Review of an antibody Fv against a Brachyspira DUF91 domain-containing protein

The starting design was an antibody Fv: VH: EVQLVQSGAEVKKPGESLRISCKGSGYKFTKFYITWVRQMPGKGLEWMGRISAKDSKTNYSPSFQGHVTISADKSISTAYLQWSSLKASDTAMYYCARSVSSNFPIFDYWGQGTLVTVSS VL: DIQMTQSPSSLSASVGDRVTITCRASQSIDEFLNWYQQKPGKAPKLLIYAADQLYSGVPSRFSGSGSGTDFTLTISSLQPEDFATYYCQQAYDSNLITFGQGTKVEIK

Its target was a DUF91 domain-containing protein from Brachyspira, or possibly one domain of it: MFFKSCKLLNLFDNIKKITRQSSYKVDTHDGKHNNQNSNRLEEIMAIEIFNQKSLNILGEVIDYQTPLKNKLEDKAGKIDIISYDKDNKIVYLLELKREDSKETMLRCVLEFFTYSKTLDKDKFLEDFNLPKDTKIKASPLVFFNGSQYKEMVEGDNKFLKQLMDKLDIEPFYITKNSNNNFKYHIIYDCSK

Modelled complex:
Amino acid sequence: MFFKSCKLLNLFDNIKKITRQSSYKVDTHDGKHNNQNSNRLEEIMAIEIFNQKSLNILGEVIDYQTPLKNKLEDKAGKIDIISYDKDNKIVYLLELKREDSKETMLRCVLEFFTYSKTLDKDKFLEDFNLPKDTKIKASPLVFFNGSQYKEMVEGDNKFLKQLMDKLDIEPFYITKNSNNNFKYHIIYDCSK
Amino acid sequence: EVQLVQSGAEVKKPGESLRISCKGSGYKFTKFYITWVRQMPGKGLEWMGRISAKDSKTNYSPSFQGHVTISADKSISTAYLQWSSLKASDTAMYYCARSVSSNFPIFDYWGQGTLVTVSS
Amino acid sequence: DIQMTQSPSSLSASVGDRVTITCRASQSIDEFLNWYQQKPGKAPKLLIYAADQLYSGVPSRFSGSGSGTDFTLTISSLQPEDFATYYCQQAYDSNLITFGQGTKVEIK
Repeated sequence: MFFKSCKLLNLFDNIKKITRQSSYKVDTHDGKHNNQNSNRLEEIMAIEIFNQKSLNILGEVIDYQTPLKNKLEDKAGKIDIISYDKDNKIVYLLELKREDSKETMLRCVLEFFTYSKTLDKDKFLEDFNLPKDTKIKASPLVFFNGSQYKEMVEGDNKFLKQLMDKLDIEPFYITKNSNNNFKYHIIYDCSK
Repeated sequence: EVQLVQSGAEVKKPGESLRISCKGSGYKFTKFYITWVRQMPGKGLEWMGRISAKDSKTNYSPSFQGHVTISADKSISTAYLQWSSLKASDTAMYYCARSVSSNFPIFDYWGQGTLVTVSS
Repeated sequence: DIQMTQSPSSLSASVGDRVTITCRASQSIDEFLNWYQQKPGKAPKLLIYAADQLYSGVPSRFSGSGSGTDFTLTISSLQPEDFATYYCQQAYDSNLITFGQGTKVEIK
């Protein structure tokens, strides 16, 4: 088990860097963009969260569907949500999963880690007019009491734990409420 | 399977010391807070305080500050509630419960309870 | 100190009845309100979190609503196993958690 974990972590050190040449901040991302007949619940949720403006401990939501590459042919895709905690100078790259998602936490982590490793940090911060000393964190955003939540709190996957620790990836948990101005609330692991 | 298993019932006299325990299993103990809740006979639930299982930081209800001590030993996934000098009014059922967060405490699992009887 | 006041203190109802329990906070607590069920001699169990979210394994006859200061727990069709005491709990002030005084539901 330990040797397999070490080998896989080394493979992540060799991930190909993917760099966007155009600005990371897209002019048309104003929260008013509606995809006609969209079948992507996660994309709809990302827009709703953006229009909510605040994610409490995660700070202000400053973008959604942030592109990583210039070309559509690349599988890297887009970051669902960007939030900025001004007080601690942390920008969060948040990968959102649907309430009914059955995706394994390992897949969530691997997918998101690729995005965070290929990001040109200095360009990203400049494009969003963020301080140069801003820390960038990648975090899955999954539902409280959902499949990924239970995997994280009840699971005993030592490899997954080691991988997340090495990658500095910590999940955040979310609830949805239909009766207020803030539709989404963050619940997070014991820290701070 | 997530469990919080508490130590057994206690019968004590006023002025005696006591420590009761709450052992977590089936989950990652250091990712949670442990809360202690008192329920006096025939009464409701009273929050006593909590401890972070990660760093042992505590918060107490003002009603219990200085009367009880909450501690944890993360190496054995166990939290404790302790009195240095019991009073007859400490007769109650004591529950432990977990919460994954301090910003939104949701007590999703509870121990079975420990009955403490303090009589002269 | 956020006071949580439940109403009624107790009620008696028949199997199949719709039961409504209210919880009022002394100040706005947004949606940071949880509901618990406690059967005699047992530990509390989580039913509802964040005012209206059903915890897994809880029957769909239980529902929650409200925000701000006024909250409601509803049992749409009371069952014999629902004989219990119900507590609301504010989670808005995480440094001084408070519960409602409880509502005892008795089944005729």

Nothing was tested at the bench; all structures and effects on binding were computed. Binder residues carry H: or L: for the heavy or light chain, and target residues have no prefix. Numbering is sequential along each chain, not by an antibody scheme.

CDR-H3 sat centrally, with H:V100 against F144 and Y149, H:F104 against I187, and H:N103 hydrogen-bonded to the I186 backbone. CDR-H1 met the helical residue V153, while CDR-L2 hydrogen-bonded to N145, K176, N177 and N179.

1. The mutant bearing V to F at position H:100 was predicted to stick to the target better than the starting design. Valine had reached F144 and Y149. Phenylalanine lay against Y149, V153, Y173, I187 and D189, and its backbone hydrogen-bonded to that of C190. The larger ring probably filled this mostly hydrophobic patch more completely. The mutation was carried forward.

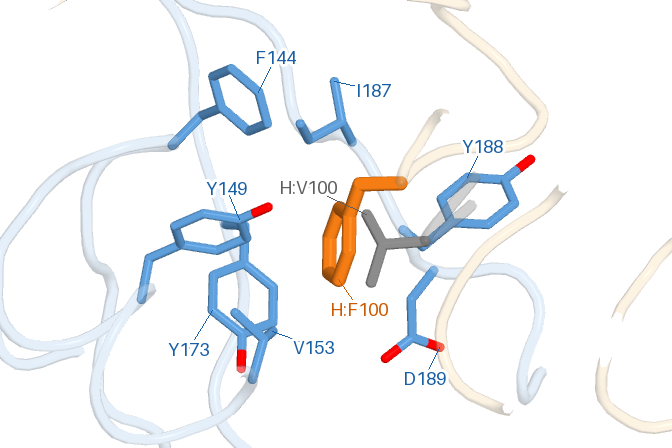
V to F at position H:100, with the old side chain gray, the new one orange, and target residues including Y149, Y173 and I187 blue. Only one of the repeated predictions is pictured each time, with dashes for its possible hydrogen bonds; some don't hold up in repeat predictions, and the text doesn't count them.

2. The mutant bearing K to T at position H:28 and S to A at position H:101 performed like the best design so far in the predictions. Threonine lost lysine's hydrogen bonds to the M152 and G155 backbones but kept the main-chain bond to V153, which needs no particular side chain. Alanine touched I187 as serine had. Neither was kept.

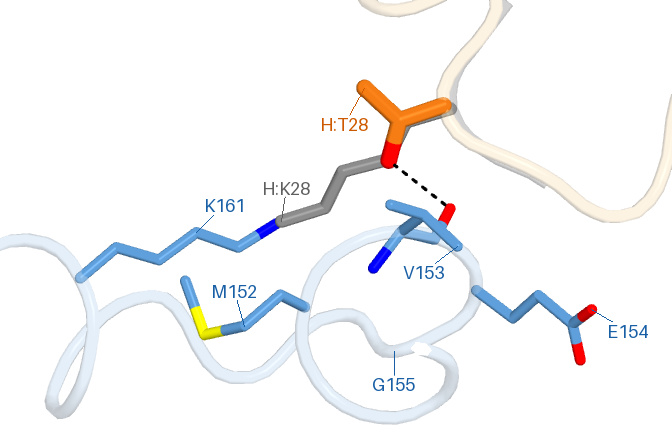
K to T at position H:28, near target M152, V153 and G155.

3. F to V at position H:32 with N to Y at position H:103 was computed to be strongly unfavorable. Valine lost the ring's contact with V153 and only grazed C190. Tyrosine gave up asparagine's hydrogen bonds to the I186 and Y188 backbones and leaned on N56, and the Fv shifted. Either loss could have been responsible, and both mutations were dropped.

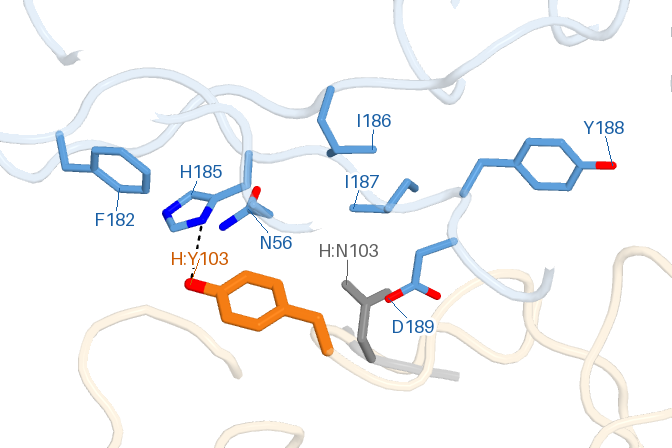
N to Y at position H:103, with target N56, I186 and Y188.

4. With R to Y at position H:98 and D to S at position H:108, predicted binding was worse than for the best design so far. Both original residues, at the base of CDR-H3, had only brushed the target. Tyrosine found no lasting contact, and serine stayed at the fringe of F144 and Y149. The pose moved, suggesting that the charged pair had helped position the loop. Both were discarded.

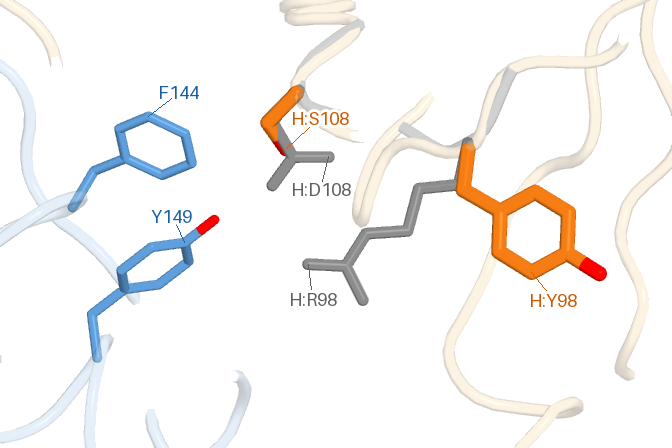
R to Y at position H:98 and D to S at position H:108, near target F144 and Y149, with the old binder laid onto the new pose.

5. The mutant bearing K to Y at position H:28 roughly matched the best design so far in the predictions. Tyrosine kept the main-chain bond to V153, lay along V153, G155 and K161, and exchanged the hydrogen bond to M152 for one to the N157 backbone. The broader contact brought no evident gain, so lysine stayed.

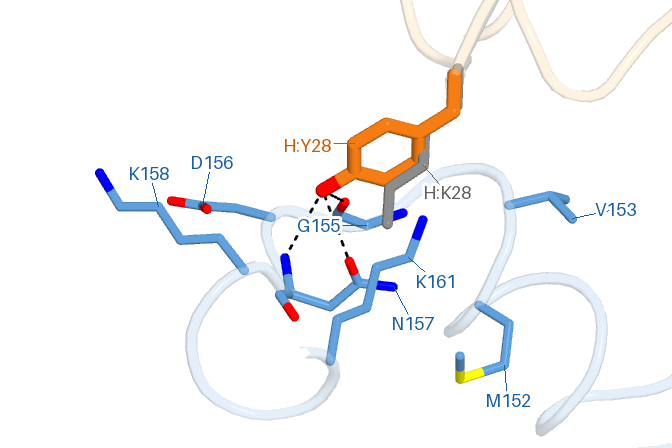
K to Y at position H:28, near target V153, G155, N157 and K161.

6. S to A at position H:101 with F to Y at position L:32 had no appreciable predicted effect. Alanine again rested against I187, while the CDR-L1 tyrosine hydrogen-bonded to H185 where phenylalanine had packed against it, apparently an even trade. Neither was retained.

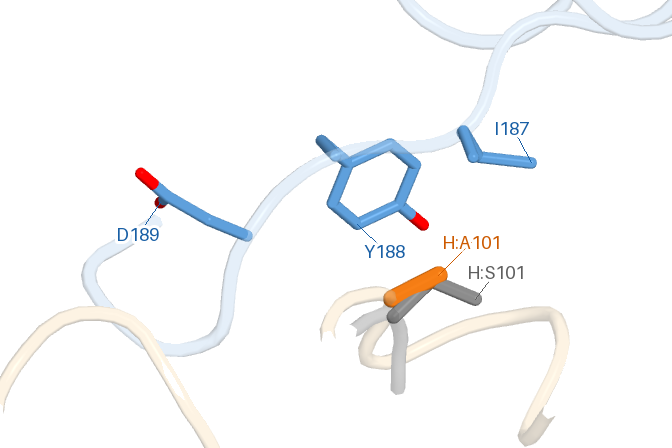
S to A at position H:101, near target I187, Y188 and D189.

7. The mutant bearing Y to F at position H:33 was expected to hold the target about as well as the best design so far. Either ring met C190 from CDR-H1, so the hydroxyl seemed to contribute little. Tyrosine remained.

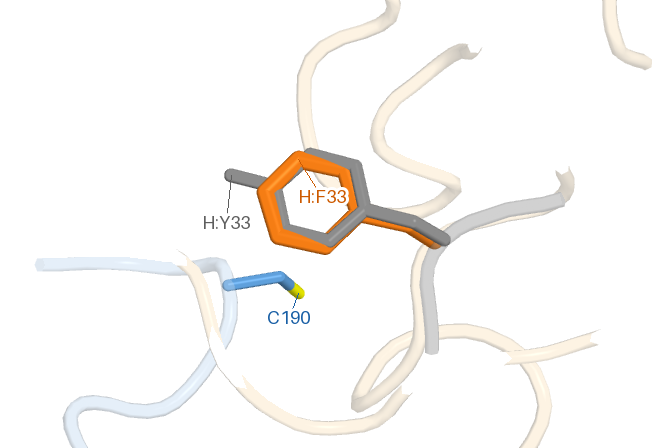
Y to F at position H:33, beside target C190.

8. The mutant bearing F to L at position H:100 and S to T at position L:56 underperformed the best design so far in the predictions. Leucine still reached Y149 and Y173 but lost V153, I187, D189 and the backbone bond to C190. Threonine preserved serine's hydrogen bond to N145, making the loss of the ring the likelier cause, though it was not isolated. Both were dropped.

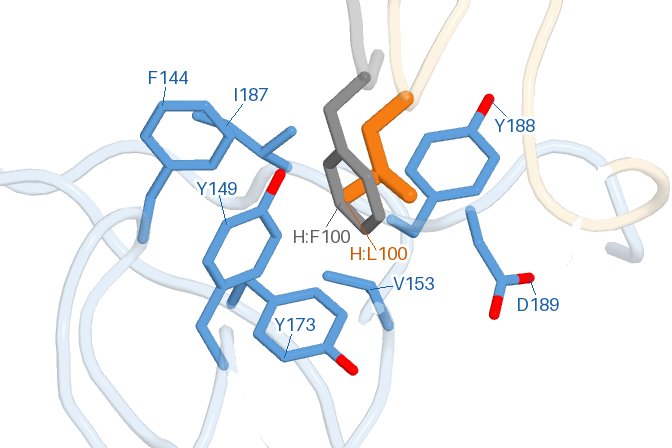
F to L at position H:100, among target Y149, V153, Y173 and I187.

9. Y to F at position H:27 was computed to be about neutral. Both rings only skimmed V153 and E154 from CDR-H1, leaving the hydroxyl no obvious role at the interface. The mutation was not kept.

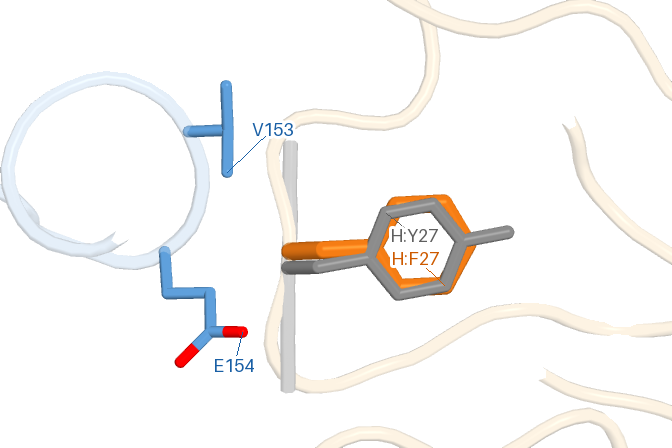
Y to F at position H:27, near target V153 and E154.

10. With Y to R at position H:27 and N to D at position H:103, the binder was predicted to stick less well than the best design so far. In a shifted pose, arginine reached K161 and formed salt bridges with D165 and E170. Aspartate bonded to N56 instead of the I186 and Y188 backbones and sat near the likewise negative D189. Repulsion and lost bonds may have outweighed the salt bridges. Neither mutation went forward.

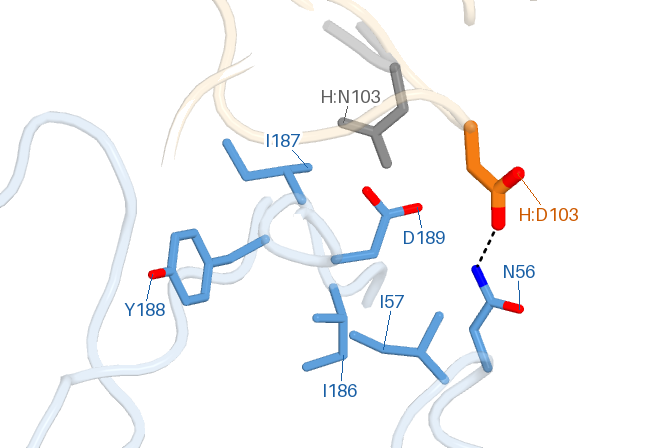
N to D at position H:103, with target N56, I186, Y188 and D189.

11. The mutant bearing only K to T at position H:28 performed like the best design so far in the modelling. The bonds to M152 and G155 disappeared, while the main-chain bond to V153 survived. That bond, shared by lysine, threonine and tyrosine, probably explained the position's tolerance. Threonine was not adopted.

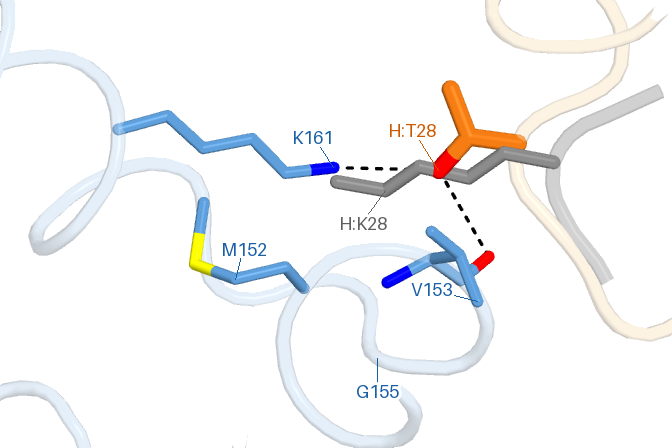
K to T at position H:28, with target M152, V153, G155 and K161.

12. F to M at position H:100 was predicted to be strongly unfavorable. Methionine touched F144, Y149, Y173 and I187 but lost V153, D189 and the backbone bond to C190, and the Fv moved. Hydrophobicity alone appeared insufficient, perhaps because a flexible chain braced the loop less well than a flat ring. Phenylalanine stayed.

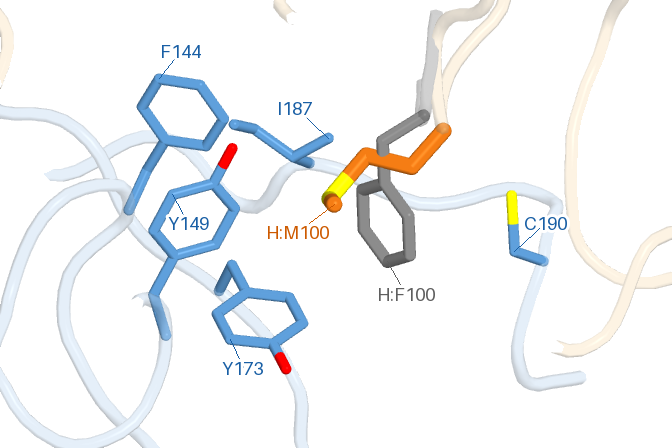
F to M at position H:100, among target F144, Y149, Y173 and I187, with the old binder laid onto the new pose.

13. With F to Y at position H:100 and Y to H at position L:49, modelled binding was far worse than for the best design so far. Tyrosine kept phenylalanine's contacts and added Y188, although H:S102 lost its backbone bond to that residue. The framework histidine traded packing against F144 for a hydrogen bond to T175. A hydroxyl in a hydrophobic patch or poorer cover of F144 could have been costly, but the contacts did not settle the cause. Both were rejected.

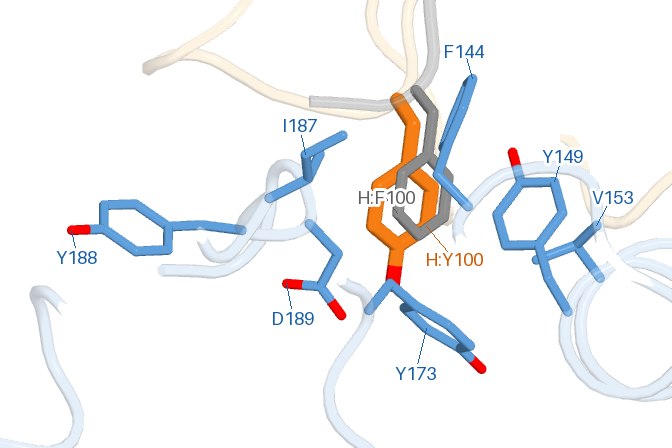
F to Y at position H:100, among target Y149, Y173, I187 and Y188.

14. The mutant bearing D to E at position H:108 and Y to F at position L:55 was predicted to outperform the best design so far. Aspartate had hardly reached F144 and Y149, whereas glutamate, one methylene longer, pressed against F144 and hydrogen-bonded to Y149. L:F55 kept the contact with N145, and neighboring L:S56 gained a hydrogen bond to K150. Glutamate's reach was a plausible explanation, but neither mutation was tried alone. Both were carried forward.

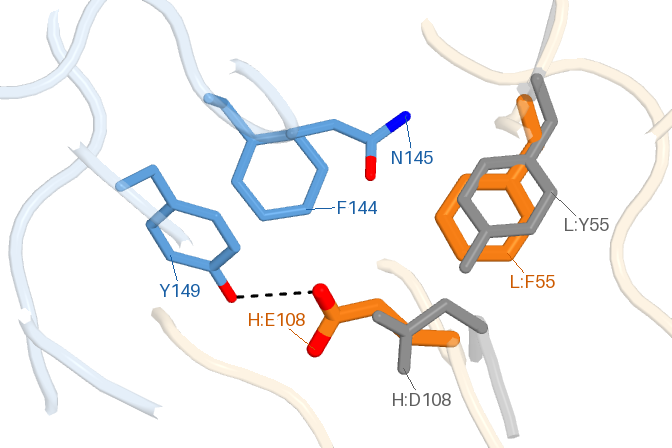
D to E at position H:108 and Y to F at position L:55, near target F144, N145 and Y149.

15. R to D at position H:98 with N to V at position H:103 was computed to be strongly unfavorable. The mutant could not be placed reliably on the target, so its contacts were unknown. Valine's side chain could not have replaced asparagine's hydrogen bond to I186, and aspartate reversed a charge near the acidic E154. Either might have hurt, and neither was kept.

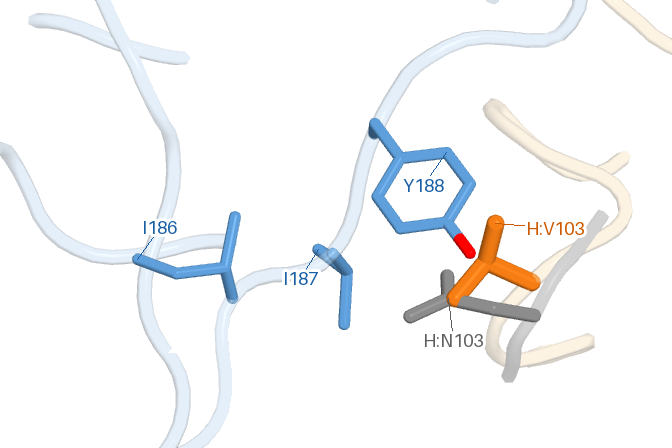
N to V at position H:103, near target I186, I187 and Y188, with the mutant laid onto the earlier design's pose.

16. The mutant bearing K to Y at position H:28 and S to N at position H:52 was predicted to stick better than the best design so far. Tyrosine lost the bond to M152 but spread across V153, G155 and K161. In CDR-H2, asparagine hydrogen-bonded to the backbone of C190, which serine had only grazed. H:R98 also gained a salt bridge with E154, and H:S102 met C190. Tyrosine alone had been neutral in an earlier background, which pointed to asparagine or the combination. Both were kept.

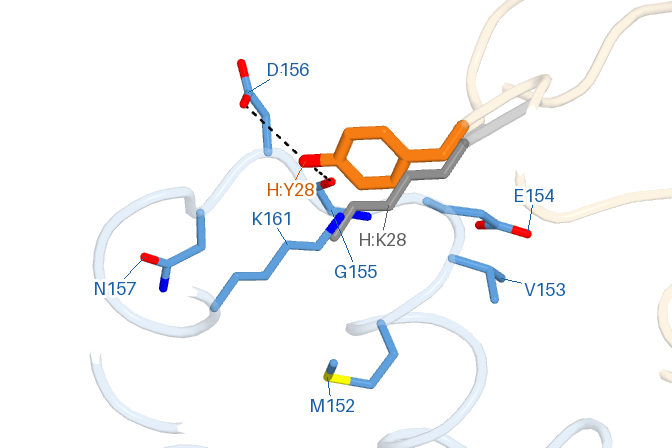
K to Y at position H:28, with target M152, V153, G155 and K161.

Mutant 16 was the best design overall, with a confidently modelled interface and far better predicted binding than the start. It carried H:Y28, H:N52, H:F100, H:E108 and L:F55.

Final sequence: VH: EVQLVQSGAEVKKPGESLRISCKGSGYYFTKFYITWVRQMPGKGLEWMGRINAKDSKTNYSPSFQGHVTISADKSISTAYLQWSSLKASDTAMYYCARSFSSNFPIFEYWGQGTLVTVSS VL: DIQMTQSPSSLSASVGDRVTITCRASQSIDEFLNWYQQKPGKAPKLLIYAADQLFSGVPSRFSGSGSGTDFTLTISSLQPEDFATYYCQQAYDSNLITFGQGTKVEIK

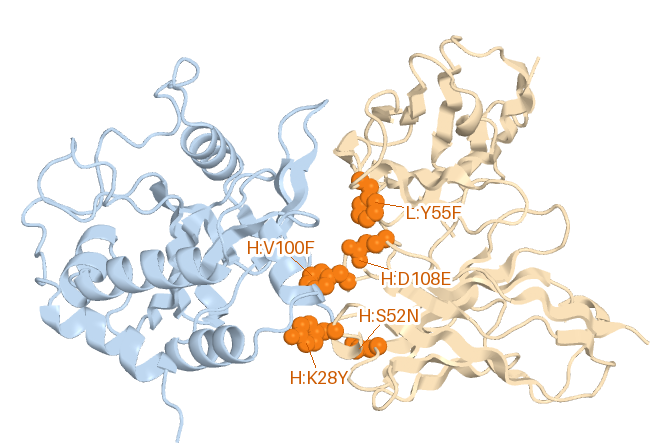
The final complex, with the target pale blue, the binder pale orange and side chains that differ from the start as orange spheres.

For this target, the predictions favored phenylalanine at H:100, set into the patch formed by F144, Y149, V153, Y173 and I187. Around it they favored polar side chains able to reach hydrogen-bond partners: asparagine at H:103 for the I186 and Y188 backbones and, on evidence from paired mutations, asparagine at H:52 for C190 and glutamate at H:108 for Y149. The favored designs also kept aromatic rings at H:32 and L:49, against V153 and F144, and arginine at H:98.

H:28, which bonded to V153 through its main chain, accepted varied side chains, and conservative mutations at H:27, H:33, H:101 and L:32 made little predicted difference. The predictions argued most directly against methionine at H:100. Leucine or tyrosine there, and every replacement of H:N103 or H:R98, also fared poorly, though always alongside a second mutation. Every mutant that shifted the pose lost the bond between H:28 and V153 and was predicted to bind less well.